The binder covers a largely hydrophobic face of the scorpion sodium channel neurotoxin MeuNaTxalpha-10, from Mesobuthus eupeus: two loops, one bearing phenylalanines and acidic residues, the other leucine, isoleucines and glycines, with a little adjoining strand. It is an antibody Fv whose heavy (HC) and light (LC) chains are each numbered sequentially. All structures and outcomes here come from computational prediction, with nothing measured.

Target: ARDGYIAKPHNCVYECFDAFSSYCNGVCTKNGAKSGYCQILGIYGNGCWCIALPDNVPIRIPGKCH

Starting design: VH: QVQLVQSGAEVKKPGSSVKVSCKASGGTFSKSLVSWVRQAPGQGLEWMGWIFTKSGSTNYAQKFQGRVIITADESSNTAYMELNSLKSEDTAVYYCAKYSYINYDDDETDTYELRVIWGQGTMVTVSS VL: DIVLTQTPLSLPVSLGDQASISCRSSQSLLNPNGETSLHWYLQKPGQSPKLLIYKVSNRASGVPDRFSGSGSGTDFTLKISRVEAEDLGVYFCSQITRNWIITFGAGTKLELK

Predicted complex (target, then binder):
């Protein structure tokens, strides 16, 4: 398990727009993470950051999102 | 390119309210964080609150909780700050600031750059 | 609550001098994801503030390379390697907490001797 942004195809984060919404926690826990939150103004914009995501779930890596 | 244009200066009596507008031109408020900050004459910057323009969610500084209302209208690209029960200590320049991120279309760049654009300020004078 | 303490509050300089401004936080600004939302603004006389440095050390677009930021945890520094007339004004450090509260330092006025 590790923390990170879930990578949607192709290497794109789940966008979020509200730091207080439970949306990201829902996205993260549905994918097996312990929890998640909306990271506003992060290095990949406004994206869902997951805590303790299973190793088999892809995470965003350096490179383009398309 | 993007500019934030605020409504004009206002003179108010104690106990009244003021509503300052902040309009984006040359761009949109979409997916933005808009903050309101004031500066009393000769003083520093004081954060009042912000809004996530997409969802309408707000967070206010405790000092202003119950007196400030921040709203946004995406269709008009305008944010508003209303301050109620005005006192002479509320005399200040009121700024809006739009926080957003930029992703450059470039093979080596995979990260977002922070952009913060400020309005020109709106002087609000509260006097009897 | 996080308090940002800037020193000095007034910094008299001659053009061409090096300048250094300190911002100290009452708590570590390191977020769990490894980022630090410590920013620097310049407010020139009669103007709105403008972003200079974001996330400790990144220059905003159009900001000359004579401006640099550094620091970690609780101690942060803005440096100007060679002060020019357009650099005069008030410098603010600012931070955004994980619960989305924004604070500013009191400001440092960079002014001619």
């Amino acid at each position: 398990a590790r923390d990170g942004y879930i990578a949607k195809p192709h290497n794109c984060v789940y966008e979020c727009f509200d730091a207080f919404s439970s949306y990201c926690n829902g996205v993260c826990t549905k994918n097996g993470a312990k929890s998640g939150y909306c990271q506003i103004l992060g290095i990949y914009g406004n994206g869902c950051w997951c805590i303790a995501l299973p190793d088999n779930v892809p995470i965003r890596i350096p490179g383009k999102c398309h | 390119q993007v500019q934030l244009v605020q409504s004009g200066a206002e003179v108010k009596k104690p106990g009244s309210s003021v509503k300052v507008s902040c309009k984006a031109s040359g761009g949109t408020f979409s997916k933005s964080l808009v903050s309101w900050v004031r500066q009393a004459p000769g003083q520093g910057l004081e954060w009042m609150g912000w809004i996530f323009t997409k969802s309408g969610s707000t967070n206010y500084a405790q000092k202003f909780q119950g007196r400030v209302i921040i709203t946004a209208d995406e269709s008009s690209n305008t944010a508003y700050m209303e301050l109620n029960s005005l006192k002479s200590e509320d005399t200040a320049v009121y700024y809006c600031a739009k926080y957003s991120y930029i992703n450059y279309d470039d093979d080596e760049t995979d990260t977002y750059e922070l952009r913060v654009i400020w309005g020109q300020g709106t002087m609000v004078t509260v006097s009897s | 609550d996080i308090v940002l303490t800037q020193t000095p509050l007034s910094l008299p300089v001659s053009l061409g001098d090096q300048a250094s401004i300190s911002c100290r936080s009452s708590q570590s600004l390191l977020n769990p994801n490894g980022e630090t939302s410590l920013h620097w603004y310049l407010q020139k006389p009669g103007q709105s503030p403008k972003l200079l440095i974001y996330k400790v050390s990144n220059r905003a677009s159009g900001v000359p390379d004579r401006f640099s930021g550094s620091g970690s945890g609780t101690d942060f520094t803005l440096k100007i390697s060679r002060v020019e007339a357009e650099d005069l004004g008030v410098y603010f450090c600012s931070q955004i907490t994980r619960n989305w509260i924004i604070t500013f330092g009191a400001g440092t006025k960079l002014e001619l001797k």

For trial 1, consider arginine in place of HC Lys31 with leucine in place of HC Lys54, which tend to leave predicted binding alone. Arginine keeps the salt bridge to target Glu15, and both newcomers still lie against Phe17, so position 54 apparently needs no charge. The starting sequence remains the working design.

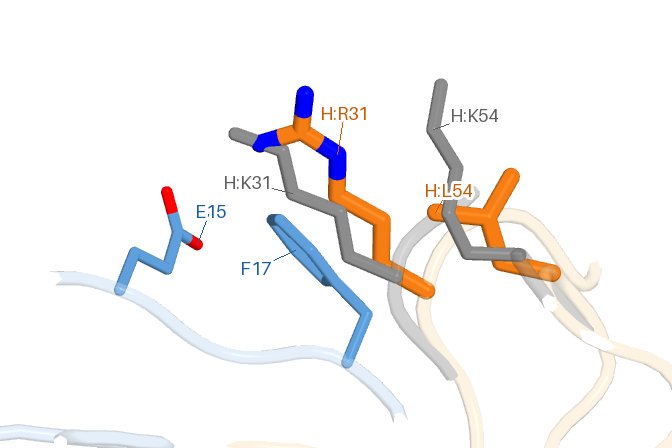
Arginine at HC 31 and leucine at HC 54 near target Glu15 and Phe17, with old side chains gray, new ones orange and the target blue. Only one of the repeated predictions is pictured each time, with dashes for its possible hydrogen bonds; the text goes by what most predictions agree on, which may be fewer bonds.

Seemingly, with leucine in place of HC Tyr112 in trial 2, predicted affinity is the same. This CDR-H3 residue gives up packing on target Ile43 and Gly45 but keeps Tyr44 and its backbone hydrogen bond to Ile43, which needs no ring. Tyrosine stays.

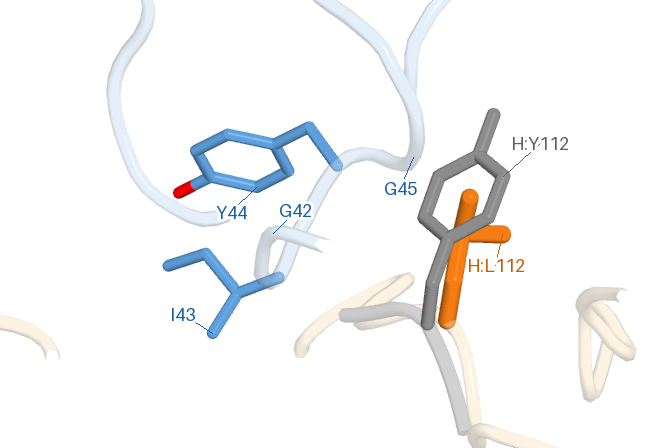
Leucine at HC 112 beside target Ile43, Tyr44 and Gly45.

In trial 3, with isoleucine in place of HC Phe52, modelled engagement of the target persists unchanged. This CDR-H2 position keeps target Phe17 and trades Asp18 for Ile40, while small gains and losses elsewhere seem to cancel. The mutation is dropped.

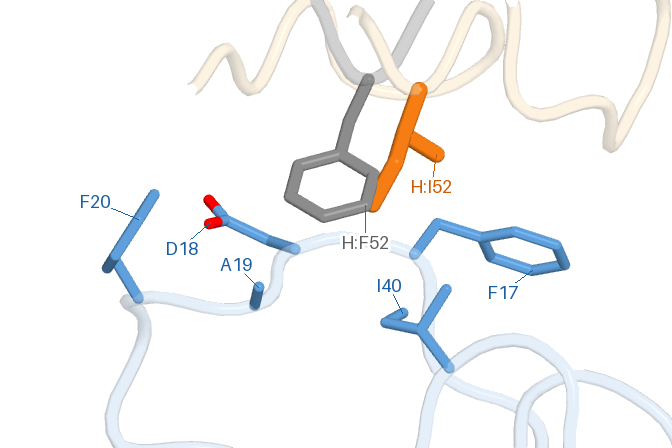
Isoleucine at HC 52 among target Phe17, Asp18 and Ile40.

Relative to the working design, trial 4's glutamine in place of HC Tyr101 and proline in place of LC Asn33 seem to favor complex formation in the model. Position 101 loses its hydrogen bond to target Glu15, instead packing on Leu41 and bonding to the Gly42 backbone. Proline, in CDR-L1, gives up a hydrogen bond to Gln39 but adds Tyr5 and Ile43 to the existing Trp49 contact. Either could be responsible, and both are kept.

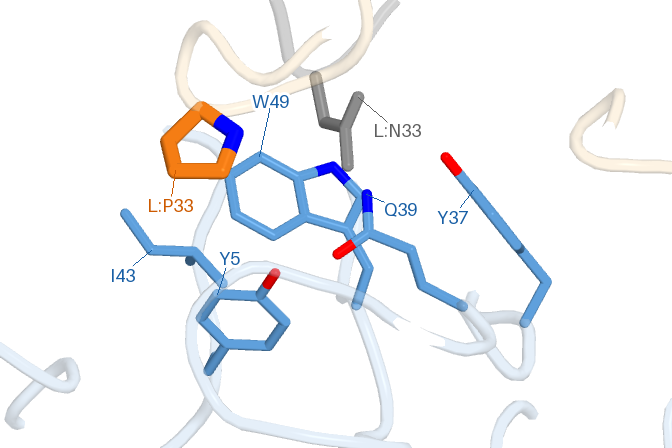
Proline at LC 33 among target Tyr5, Gln39, Ile43 and Trp49.

For trial 5, consider aspartate in place of LC Pro33, which tends to improve predicted binding. It retains proline's packing and adds hydrogen bonds to target Tyr5 and the Ile43 backbone. These plausibly outweigh the bonds LC Lys55 loses to the same loop's backbone. Aspartate carries forward.

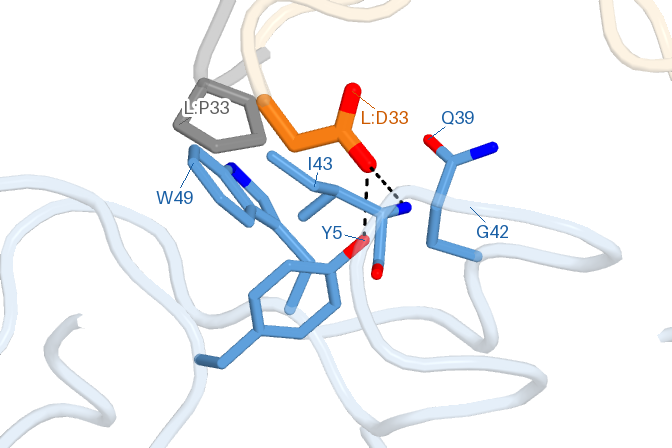
Aspartate at LC 33 beside target Tyr5, Ile43 and Trp49.

Trial 6 puts leucine in place of HC Phe52, tyrosine in place of HC Asn103 and serine in place of HC Asp107, and predicted affinity is seemingly higher. Leucine leaves target Phe17 for Ala19 while keeping Asp18 and Ile40, and HC Trp50 and LC Trp100 gain packing on Phe20. Neither 103 nor 107 makes firm contact, so the cause is uncertain. All three join the working design.

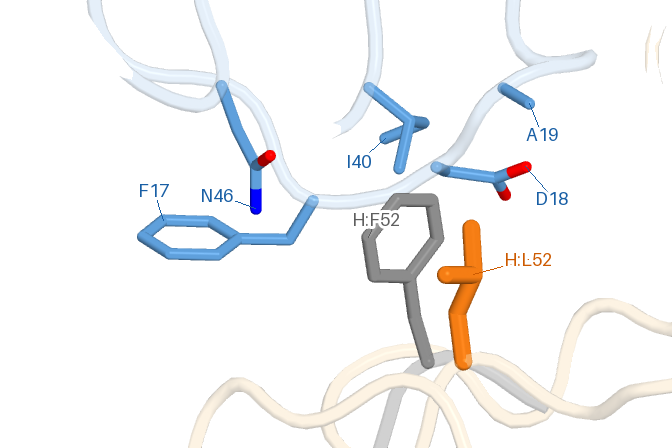
Leucine at HC 52 near target Asp18, Ala19 and Ile40.

In trial 7, with valine in place of HC Ser57 and histidines in place of LC Asn31 and LC Pro32, modelled engagement wanes sharply. Valine exchanges a hydrogen bond to target Asp18 for packing on Asp18 and Phe20. The histidines meet the same partners as before, grazing Gln39 and resting on Trp49, so contacts hardly explain so large a fall. None is kept.

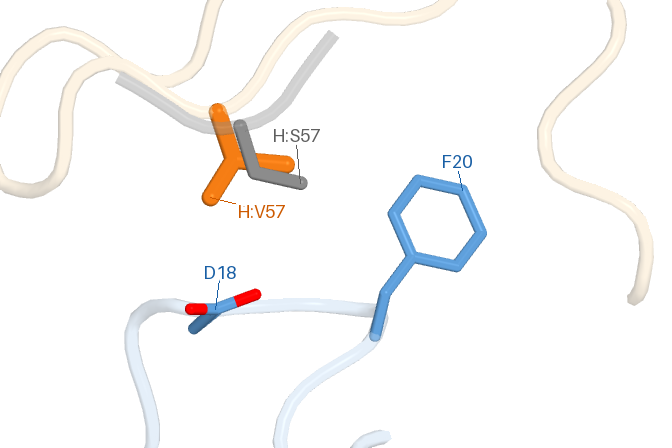
Valine at HC 57 beside target Asp18 and Phe20.

Relative to the working design, trial 8's methionine in place of HC Trp50 and valine in place of HC Ser57 seem to disfavor the predicted complex. Valine behaves as before, but methionine fails to replace the indole against target Phe20, and HC Leu52 loses its packing too. The broad ring may support this corner of the interface. Both mutations are discarded.

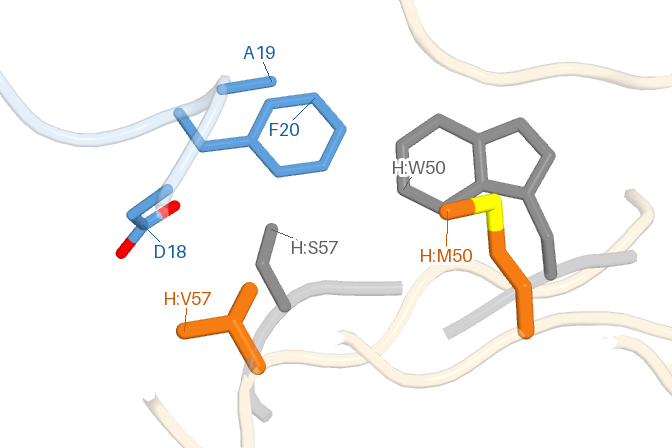
Methionine at HC 50 and valine at HC 57 near target Asp18 and Phe20.

For trial 9, consider methionine in place of HC Leu52 and glycines in place of HC Ser55 and HC Tyr99, which tend to worsen predicted binding. Methionine reaches only target Phe17. The glycines forfeit serine's hydrogen bond to the Phe17 backbone and tyrosine's packing on Leu41. Any of these losses could contribute, and the working design stands.

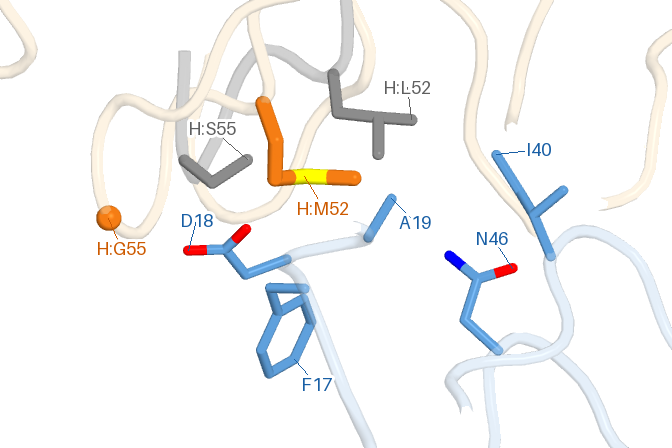
Methionine at HC 52 and glycine at HC 55 near target Phe17, Asp18 and Ile40.

Seemingly, with valine in place of HC Ser57 and histidine in place of LC Pro32 in trial 10, predicted affinity is lower. Again the hydrogen bond to target Asp18 goes, while position 32 stays on Trp49. The fall is milder than in trial 7, implicating the extra histidine at LC 31 there. The pair is dropped.

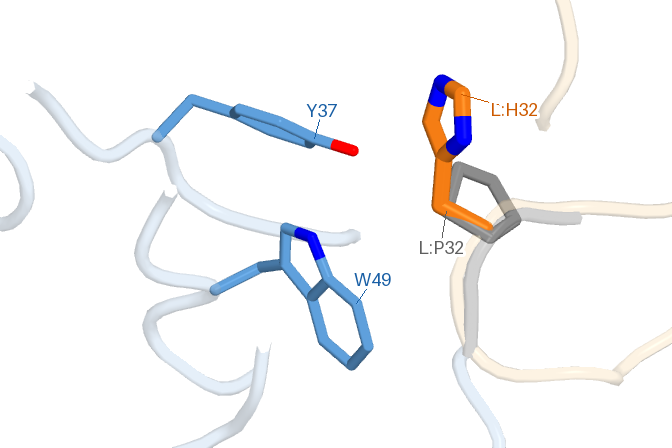
Histidine at LC 32 beside target Tyr37 and Trp49.

In trial 11, with valine in place of HC Ser57, methionine in place of HC Gln101 and leucine in place of LC Trp100, modelled engagement intensifies. The pose shifts. Methionine moves from target Leu41 to Gly42 and Ile43, and leucine, in CDR-L3, leaves Tyr37 to sit among Ala19, Phe20 and Ile40. HC Tyr103 now packs on Tyr44 and hydrogen-bonds to the Gly63 backbone. Valine makes the same contacts as in the losing variants, so its new companions or the pose probably make the difference. All three carry forward.

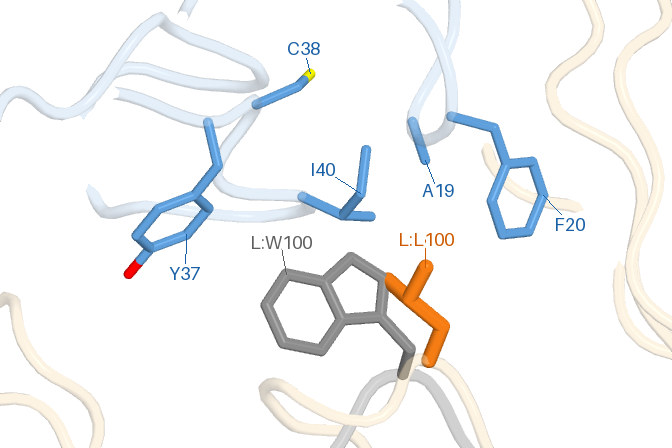
Leucine at LC 100 among target Ala19, Phe20 and Ile40.

Relative to this working design, histidine in place of LC Pro32, alone in trial 12, seems to leave predicted complex formation unaffected. It keeps proline's present contact with target Tyr37 and adds Ile51, while LC Leu100 loses Ala19. Histidine looks tolerable in this pose, but proline stays.

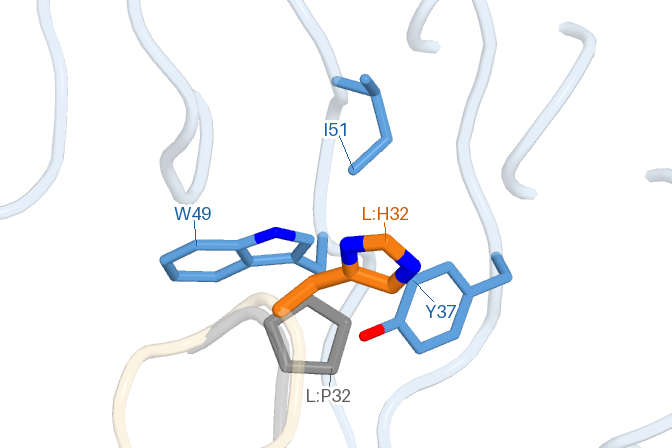
Histidine at LC 32 near target Tyr37 and Ile51.

For trial 13, consider glutamine in place of HC Ser107 and tyrosine in place of LC Thr36, which tend to leave predicted binding as it is. Position 107 only brushes the target around Gly63, and position 36 makes no lasting contact with either side chain. Neither mutation is adopted.

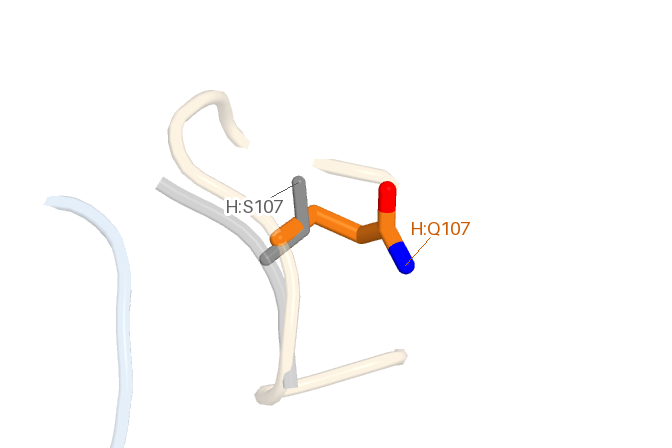
Glutamine at HC 107, with no target residue near enough to draw.

Seemingly, with glycine in place of LC Asp33 and asparagine in place of LC Glu35 in trial 14, predicted affinity is lower. Packing on target Gln39, Trp49 and Ile43 dwindles to glancing contact, the pose shifts, and HC Tyr103 leaves Tyr44. The shorter side chains may no longer brace this edge, so both acids stay.

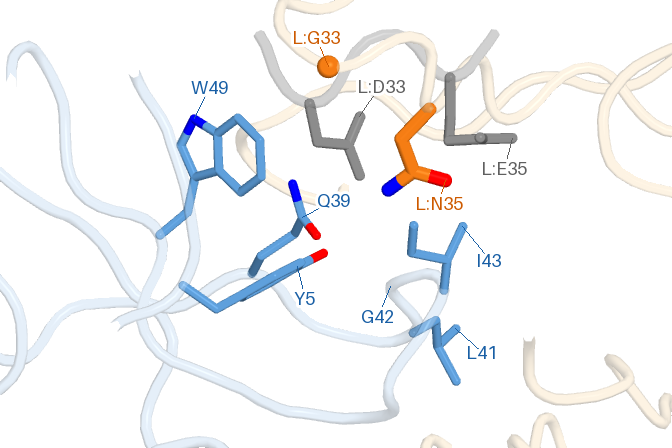
Glycine at LC 33 and asparagine at LC 35 near target Gln39, Ile43 and Trp49.

In trial 15, with leucine in place of HC Lys54, serine in place of LC Asp33 and lysine in place of LC Glu35, modelled engagement wanes drastically. No reliable pose emerges, so contacts cannot be read. Since leucine at 54 was tolerated in trial 1, suspicion falls on the CDR-L1 pair, which removes two negative charges and adds a positive one. Nothing is kept.

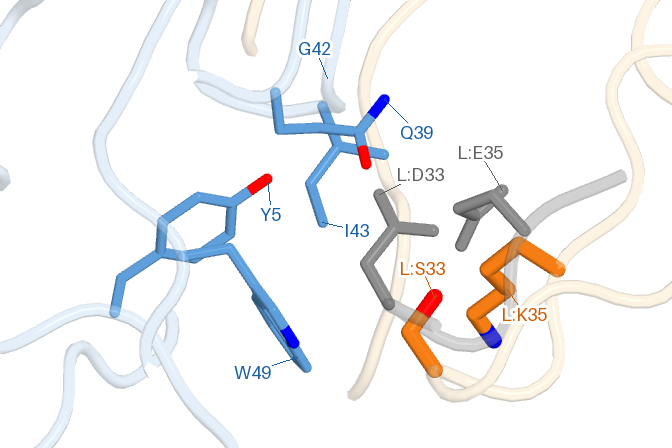
Serine at LC 33 and lysine at LC 35, laid onto the earlier pose near target Gln39, Ile43 and Trp49.

Relative to the working design, tyrosine in place of HC Leu33 in trial 16 seems to strongly disfavor the predicted complex. Leucine, in CDR-H1, only skims target Ile40 and Leu41, whereas tyrosine packs on Phe17 and Ile40 and bonds to the Phe17 backbone. But the pose shifts, costing HC Lys31 its salt bridge to Glu15 and HC Ser55 its own bond to Phe17. The ring is probably too bulky, and leucine stays.

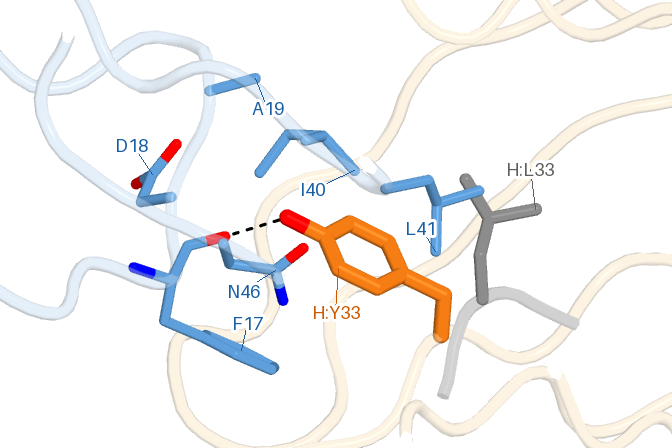
Tyrosine at HC 33 among target Phe17, Ile40 and Leu41.

For trial 17, consider lysine in place of HC Val57 and phenylalanine in place of LC Leu100, which tend to worsen predicted binding greatly. Lysine gains a salt bridge to target Asp18 but abandons Phe20, and phenylalanine keeps all of leucine's partners. The contacts explain little, though burying charge or crowding the pocket could be costly. Both are rejected.

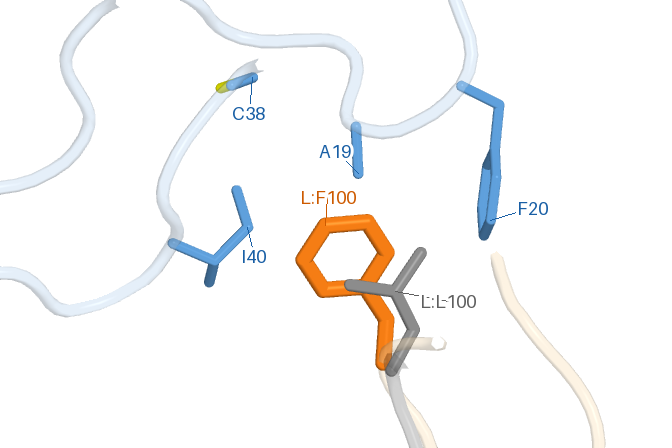
Phenylalanine at LC 100 among target Ala19, Phe20 and Ile40.

The best overall is the design from trial 11, with a confidently modelled interface and predicted binding far better than the start's.

Final design: VH: QVQLVQSGAEVKKPGSSVKVSCKASGGTFSKSLVSWVRQAPGQGLEWMGWILTKSGVTNYAQKFQGRVIITADESSNTAYMELNSLKSEDTAVYYCAKYSMIYYDDSETDTYELRVIWGQGTMVTVSS VL: DIVLTQTPLSLPVSLGDQASISCRSSQSLLNPDGETSLHWYLQKPGQSPKLLIYKVSNRASGVPDRFSGSGSGTDFTLKISRVEAEDLGVYFCSQITRNLIITFGAGTKLELK

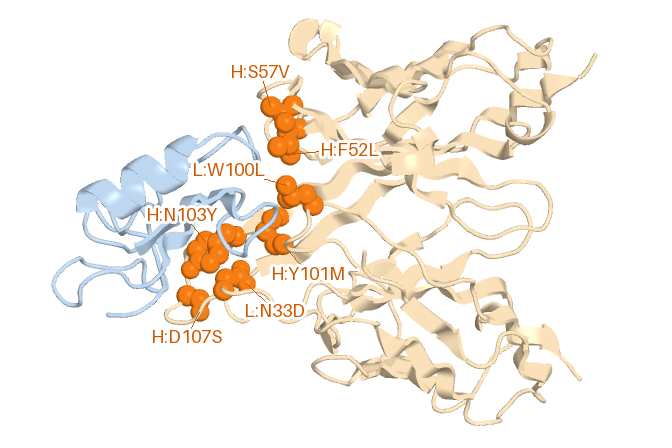
The whole final complex, target pale blue and binder pale orange, with side chains that differ from the start as orange spheres.

The predictions favor nonpolar side chains of fitting size over the two loops. HC Trp50, HC Val57 and LC Leu100 cover target Phe20, HC Leu52 meets Ile40, and HC Tyr99 and HC Met101 cover Leu41 to Ile43, with HC Tyr103 on Tyr44. Most were tested only in combination, and Val57 succeeds only alongside Met101 and Leu100.

Around that core, they favor a positive charge at HC 31 for target Glu15, HC Ser55 for the Phe17 backbone, and acids at LC 33 and 35 against Trp49 and Ile43. HC Asp105 and HC Asp110, never varied, pair with target Lys64 and Tyr44. HC 54, 107 and 112 look permissive. The predictions argue against tyrosine at HC 33, and against combinations that remove the CDR-L1 acids, strip the rings from HC 50 or 99, or pair lysine at HC 57 with phenylalanine at LC 100. A new hydrogen bond or salt bridge is no sure gain when the surrounding fit changes with it.